# Exploring a minibinder for a DUF493 domain-containing protein

The target is a DUF493 domain-containing protein: MEEKKINKKIEFTDIPEGTSTDIYANLKEKLESVEKFPGVYNFKFIITGGREKIDELRTILPYDEFIEQPSKTGKYVSITVKKQMQNADEVIAIYKSAGNISGIMTL

Starting minibinder: SLSRKARLRIGRLARKFGRENVGPKEGERYFNILSKATESIADYFLKVIWRRHRNSPAAEDLINEALNVIDKAQ

A model of the two together, with the target as the first chain:
């Protein structure tokens, strides 16, 4: 259902849900204003679809420790990755790569 | 989609987070948005909260608690 009622209900942020490019441009500016680079960035991913999807994320982040916390029934797994990042562009590259995984939410 | 009970529980969690970590007006704003949200709006608002507060253990707790509510509701 590609219903657009979300646009009418998102008065609280007015954040466009259109293209990932628009989302990432705004995200870069926010990252640069809030974060200190270089420094440790706390990625959080929410995965449905089990181990197969976590393995897909592992191919993007092959050497990083995943702190996994499954929900009570295991339907969702929260994955936190604390990673030394040099700048906002490196963070965004990881968000873009991870965003291609079906069943993932990049926080 | 989320049940009304689940939305209210998530809203109360976000209210508590907002009161304790931002201020009472923001707590009520979070409650009003999340208690009435469809699942996609709740996901989007939780992303906003996480990104605004991601270095806070309280924000991590909120996300984990909200996921357990969503899991139990499904």
């Amino acid at each position: 259902m590609e219903e657009k009622k979300i646009n009418k209900k998102i008065e609280f942020t007015d954040i466009p849900e259109g293209t990932s490019t628009d989302i990432y441009a705004n995200l870069k500016e926010k990252l640069e204003s809030v974060e200190k680079f270089p420094g440790v960035y706390n990625f959080k991913f929410i995965i449905t679809g089990g181990r197969e999807k976590i393995d897909e994320l592992r191919t993007i982040l092959p050497y990083d420790e995943f702190i996994e916390q499954p929900s009570k029934t295991g339907k969702y797994v929260s994955i936190t990755v604390k990673k030394q990042m040099q700048n906002a562009d490196e963070v965004i590259a990881i968000y873009k790569s991870a965003g291609n995984i079906s069943g993932i939410m990049t926080l | 989609s989320l049940s009304r009970k689940a939305r209210l529980r998530i809203g109360r969690l976000a209210r508590k987070f907002g009161r304790e970590n931002v201020g009472p007006k923001e707590g009520e704003r979070y409650f009003n948005i999340l208690s009435k949200a469809t699942e996609s709006i709740a996901d989007y608002f939780l992303k906003v909260i996480w990104r605004r507060h991601r270095n806070s253990p309280a924000a991590e707790d909120l996300i984990n608690e909200a996921l357990n509510v969503i899991d139990k509701a499904q």

All structures and effects described here come from computational prediction, not measurement.

## 1. Arg51→Glu and Glu60→Trp

Problem: What do Arg51→Glu in binder helix 3 and Glu60→Trp in helix 4 do?

Solution: They are predicted to be tolerated, and the starting design remains the parent sequence. Position 51 loses its contacts with target Thr106 and Leu107, and binder Arg54 and Asn55 also disengage. Trp60 trades a salt bridge to target Lys44 for broader packing and a hydrogen bond to target Gln69, which may compensate.

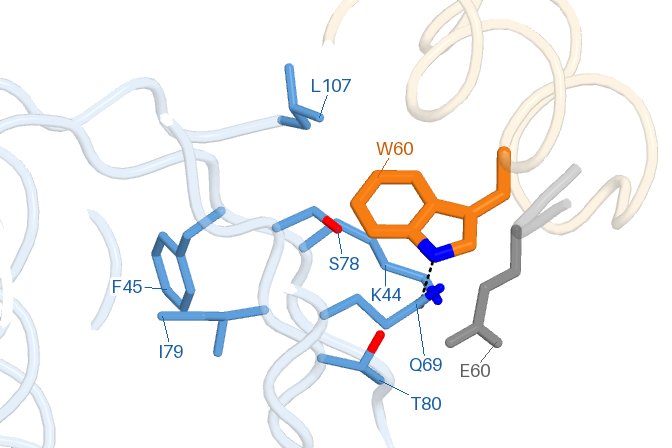
Glu60→Trp near target Lys44, Gln69, Ser78 and Leu107, with the old side chain gray, the new orange and target residues blue. Each close-up shows one of several predicted models, with close polar atoms joined by dashes; the text counts only contacts that most of the models share.

## 2. Asn68→His

Problem: How does Asn68→His in helix 4 fare?

Solution: Predicted affinity decreases, so Asn68 stays. Its amide hydrogen-bonds to the backbone of target Lys72. A bulkier ring may fit poorly there, although the mutant cannot be placed reliably.

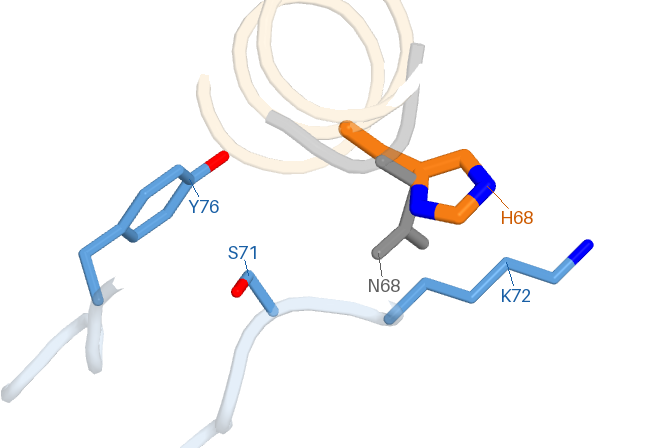
Asn68→His beside target Ser71, Lys72 and Tyr76.

## 3. Ile41→Glu

Problem: What happens when Ile41→Glu adds a charge to helix 3?

Solution: Predicted affinity is much higher, and this mutant becomes the parent sequence. Ile41 rests against target Ile6 and Lys9, whereas Glu41 has no lasting partner. The binder shifts, bringing its Leu46 against target Leu107 while shedding other contacts. Glutamate may suit an exposed position, but the contacts do not explain so large a gain.

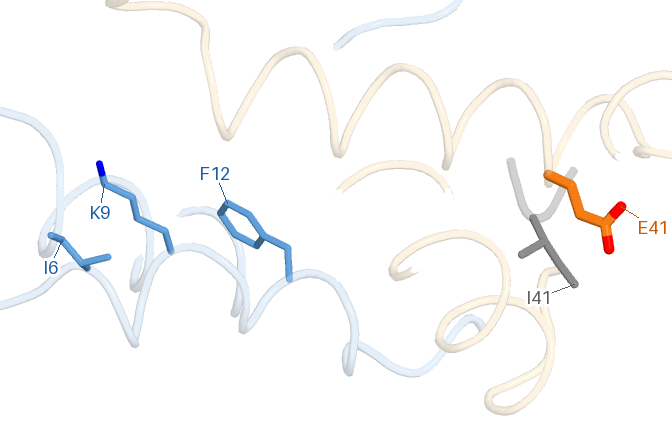
Ile41→Glu with target Ile6, Lys9 and Phe12.

## 4. Arg54→Lys and Ile63→Arg

Problem: What follows from Arg54→Lys in a loop and Ile63→Arg in helix 4?

Solution: The pair is predicted to be very damaging and is dropped. In the parent sequence, Arg54 forms a salt bridge with target Glu35, and Ile63 grazes target Lys44, Ile46 and Leu107. Lysine's shorter reach or a new positive charge near target Lys44 could be responsible, but the mutant's placement is uncertain.

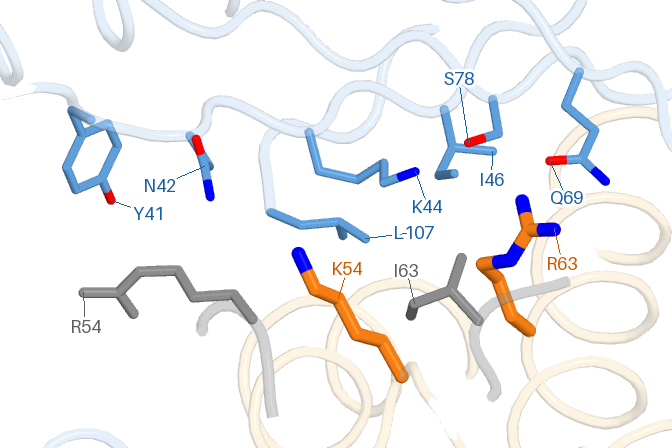
Arg54→Lys and Ile63→Arg, overlaid on the parent's pose, near target Tyr41, Asn42, Lys44 and Ile46.

## 5. Arg7→Met and Tyr44→His

Problem: How do Arg7→Met in helix 1 and Tyr44→His in helix 3 affect the complex?

Solution: They are predicted to destabilize it, and neither is kept. Methionine cannot reproduce Arg7's hydrogen bonds to the backbone of target Thr13 and Ile15, and His44 loses a faint contact with that threonine. New hydrogen bonds elsewhere apparently fail to compensate.

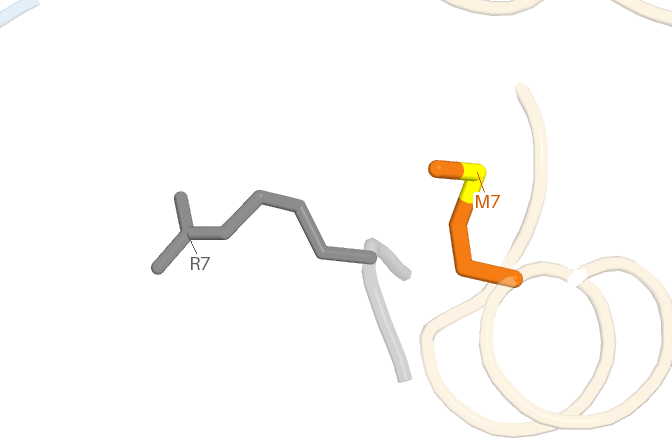
Arg7→Met, with the parent overlaid on the new pose and no target residue close enough to draw.

## 6. Arg7→Ser and Leu67→Phe

Problem: What about Arg7→Ser together with Leu67→Phe in helix 4?

Solution: Predicted affinity is much lower, so the parent sequence stands. Ser7 also loses arginine's backbone hydrogen bonds. Phe67 keeps leucine's contact with target Ile46 but exchanges target Tyr76 for Met105 as the binder moves. The missing bonds, the larger ring or both may be to blame.

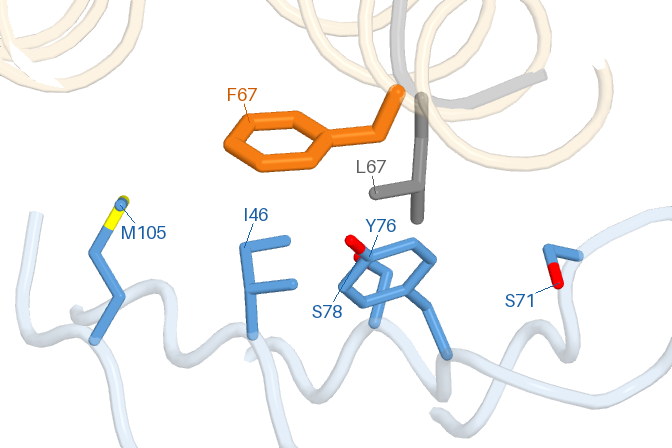
Leu67→Phe among target Ile46, Tyr76 and Met105.

## 7. Asn55→Gly and Lys72→Glu

Problem: What comes of Asn55→Gly in a loop and Lys72→Glu in helix 4?

Solution: The pair is predicted to be advantageous and joins the parent sequence. Neither old residue engages the target steadily. Binder Glu72 now forms a salt bridge with target Lys72, while Gly55 brushes target Asn42. Glycine's flexibility may help neighboring Arg54 make its new hydrogen bonds to target Asn42 and Tyr95.

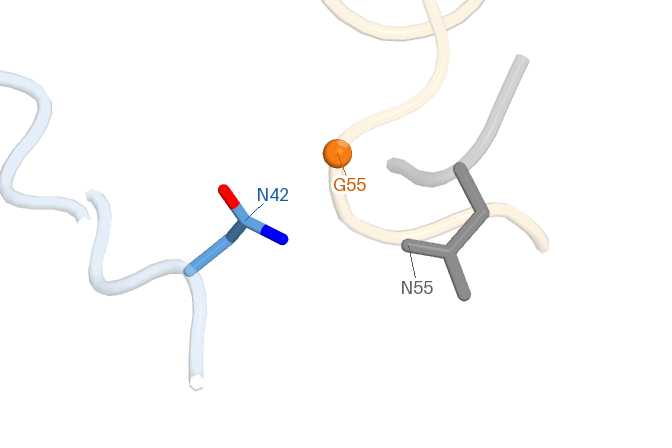
Asn55→Gly beside target Asn42.

## 8. Asp43→Phe and Tyr44→Arg

Problem: How does helix 3 respond to Asp43→Phe and Tyr44→Arg?

Solution: Predicted affinity increases, and both are carried forward. Asp43 touches target Met105 but sits near the like-charged target Glu17. Phe43 removes that likely repulsion and covers a hydrophobic patch of target Ile46, Tyr76 and Met105. Arg44 lightly touches target Glu17, so its positive charge may contribute too.

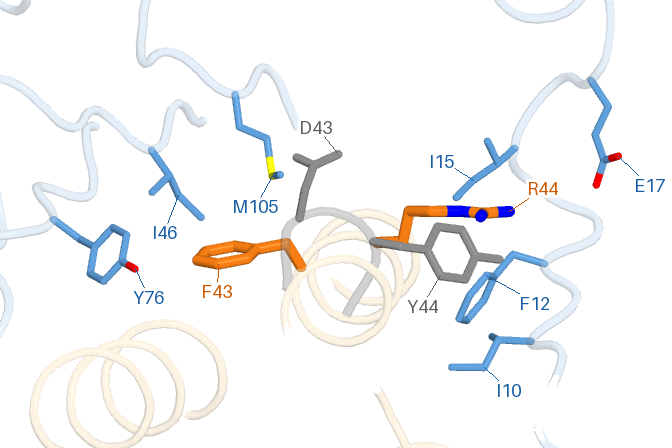
Asp43→Phe and Tyr44→Arg with target Glu17, Ile46, Tyr76 and Met105.

## 9. Glu28→Ala and Arg51→Gln

Problem: What do Glu28→Ala in helix 2 and Arg51→Gln in helix 3 change?

Solution: Predicted affinity is about the same, and neither is adopted. Position 28 has no stable target contact either way. Gln51, like arginine here, only skims the surface around target Leu107, suggesting there is little to lose.

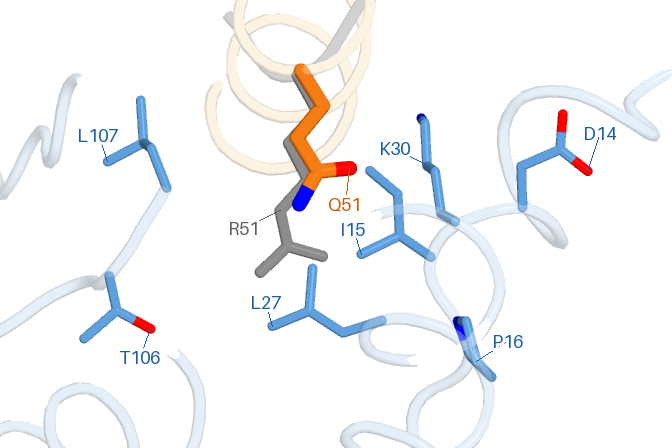
Arg51→Gln near target Lys30, Thr106 and Leu107.

## 10. Ile33→Met and Gln74→Ile

Problem: How do Ile33→Met in helix 2 and Gln74→Ile at the C-terminus fare?

Solution: They are predicted to be harmless but are not kept. Met33 packs against target Ile10 and Phe12, where isoleucine only grazes the former. Ile74 gives up glutamine's hydrogen bonds to target Lys75 and Tyr76, so gain and loss may cancel.

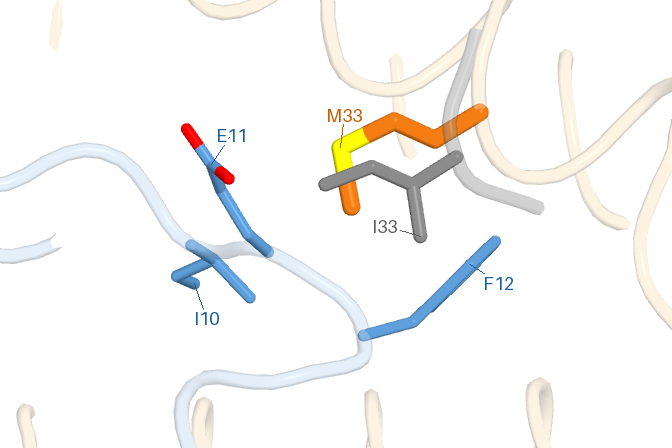
Ile33→Met beside target Ile10, Glu11 and Phe12.

## 11. Val48→Ile

Problem: What is the effect of Val48→Ile in helix 3?

Solution: It is predicted to be neutral, so Val48 stays. The longer side chain reaches target Ile10, where valine has no consistent contact, but this extra packing seems to matter little.

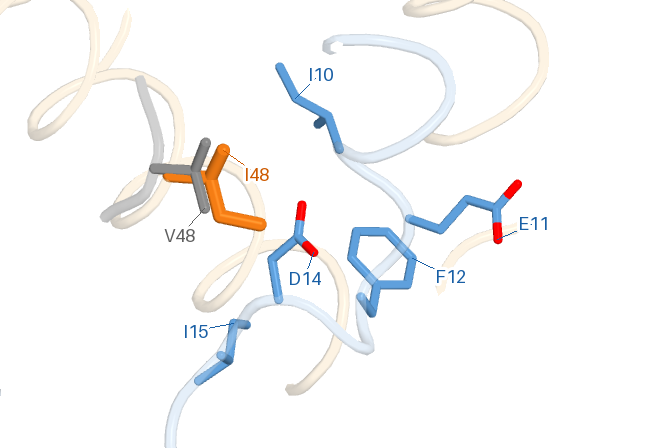
Val48→Ile near target Ile10, Phe12 and Ile15.

## 12. Arg51→Lys and Glu72→Pro

Problem: What happens with Arg51→Lys plus Glu72→Pro near the end of helix 4?

Solution: The pair is predicted to be tolerated, leaving the parent sequence unchanged. Lys51 stays loosely against target Leu107, while Pro72 loses the salt bridge to target Lys72. New contacts from binder Lys47, Asn68 and Asp71 may offset that loss.

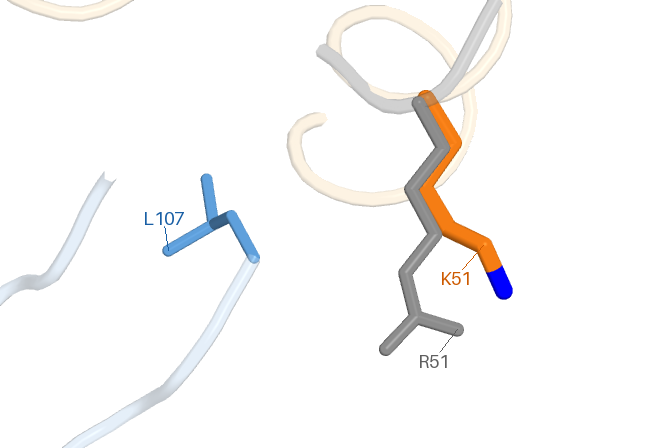
Arg51→Lys near target Leu107, with the parent overlaid on the new pose.

## 13. Ala37→Thr

Problem: What does the loop substitution Ala37→Thr do?

Solution: Predicted affinity holds level, and Ala37 remains. Neither side chain maintains contact with the target, which probably explains the indifference.

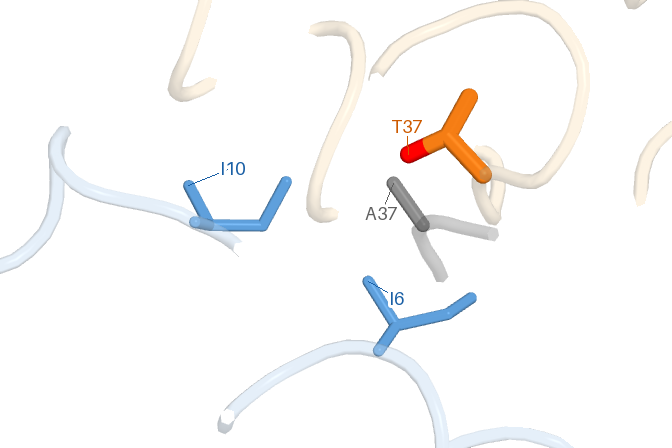
Ala37→Thr with target Ile6 and Ile10.

## 14. Phe43→Asp and Arg44→Phe

Problem: What results from Phe43→Asp and Arg44→Phe in helix 3?

Solution: This mutant is predicted to be very harmful and is set aside. Asp43 retains target Met105 but loses target Ile46 and Tyr76. Phe44 lacks even arginine's light contacts, so a ring here apparently cannot replace one at 43. The cost of each substitution alone is unknown.

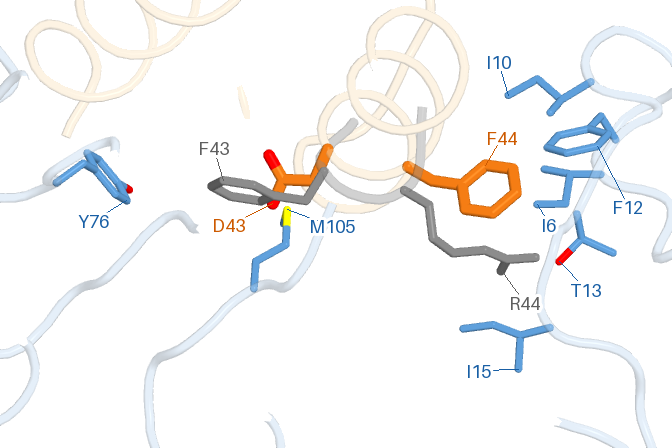
Phe43→Asp and Arg44→Phe with target Phe12, Ile15, Tyr76 and Met105.

## 15. Asn64→Gln and Leu67→Ile

Problem: How does helix 4 respond to Asn64→Gln and Leu67→Ile?

Solution: Predicted affinity is essentially unchanged, and neither is retained. Gln64 still meets target Gln69 and adds a hydrogen bond to the backbone of target Pro70. Ile67 exchanges target Ile46 for Ser71 but keeps target Tyr76, suggesting that a similarly sized aliphatic residue suffices.

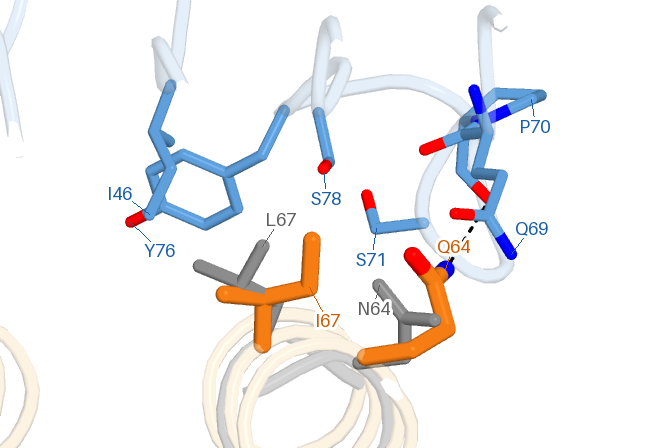
Asn64→Gln and Leu67→Ile near target Ile46, Gln69, Pro70 and Tyr76.

## 16. Ile33→Lys and Arg52→Ala

Problem: What follows from Ile33→Lys in helix 2 and Arg52→Ala in helix 3?

Solution: They are predicted to be harmless, and the parent sequence stands. Lys33 loses only a glancing contact with target Ile10, and neither residue at 52 has a steady partner, so both positions appear peripheral.

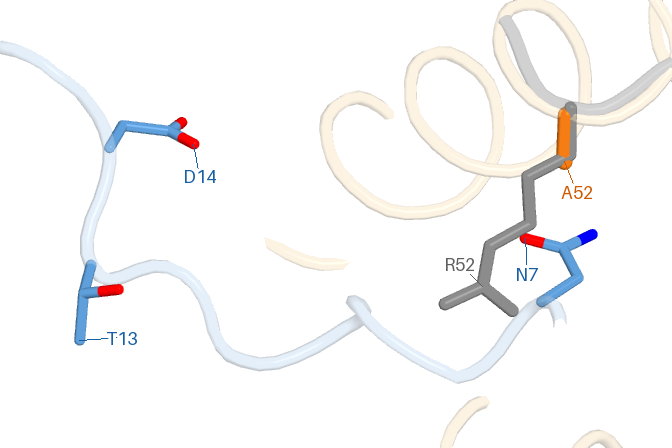
Arg52→Ala with target Asn7, Thr13 and Asp14.

## What this target wants from a binder

The best design is mutant 8, which carries Ile41→Glu, Asp43→Phe, Tyr44→Arg, Asn55→Gly and Lys72→Glu. Its interface is modelled confidently, and its predicted affinity is much higher than the starting design's.

Final sequence: SLSRKARLRIGRLARKFGRENVGPKEGERYFNILSKATESEAFRFLKVIWRRHRGSPAAEDLINEALNVIDEAQ

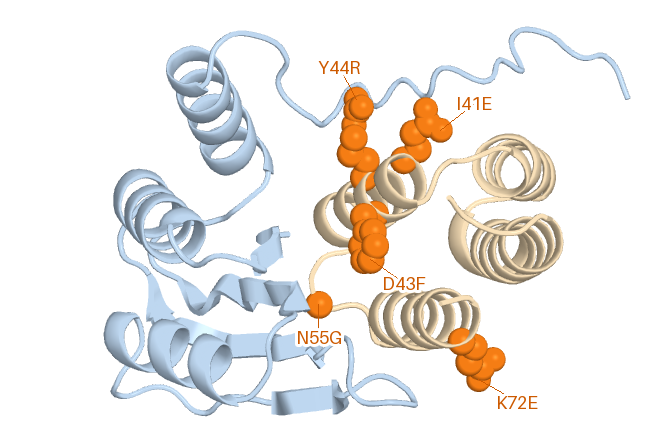
The final complex, with the target pale blue, the binder pale orange and side chains that differ from the start as orange spheres.

The predictions favor hydrophobic cover for target Ile46, Tyr76 and Met105, supplied by an aromatic Phe43 and aliphatic Leu67 and Ile70. Binder Lys47 and Trp50 lie against target Leu107, binder Ile63 against target Lys44, and binder Phe45 against target Phe12.

Polar side chains complete the interface. Binder Asn68 and Asp71 hydrogen-bond to the target's Ser71–Thr73 loop. Binder Arg54, Glu60 and Glu72 pair with target Glu35, Lys44 and Lys72, respectively, although each salt bridge is lost in some tolerated mutant. Glutamate is preferred to isoleucine at binder position 41, while positions 33 and 51 accept varied chemistry.

The predictions argue against histidine at binder position 68. On the less certain evidence of paired substitutions, they also disfavor replacing Arg7, or placing aspartate at 43, histidine or phenylalanine at 44, lysine at 54, arginine at 63 or phenylalanine at 67.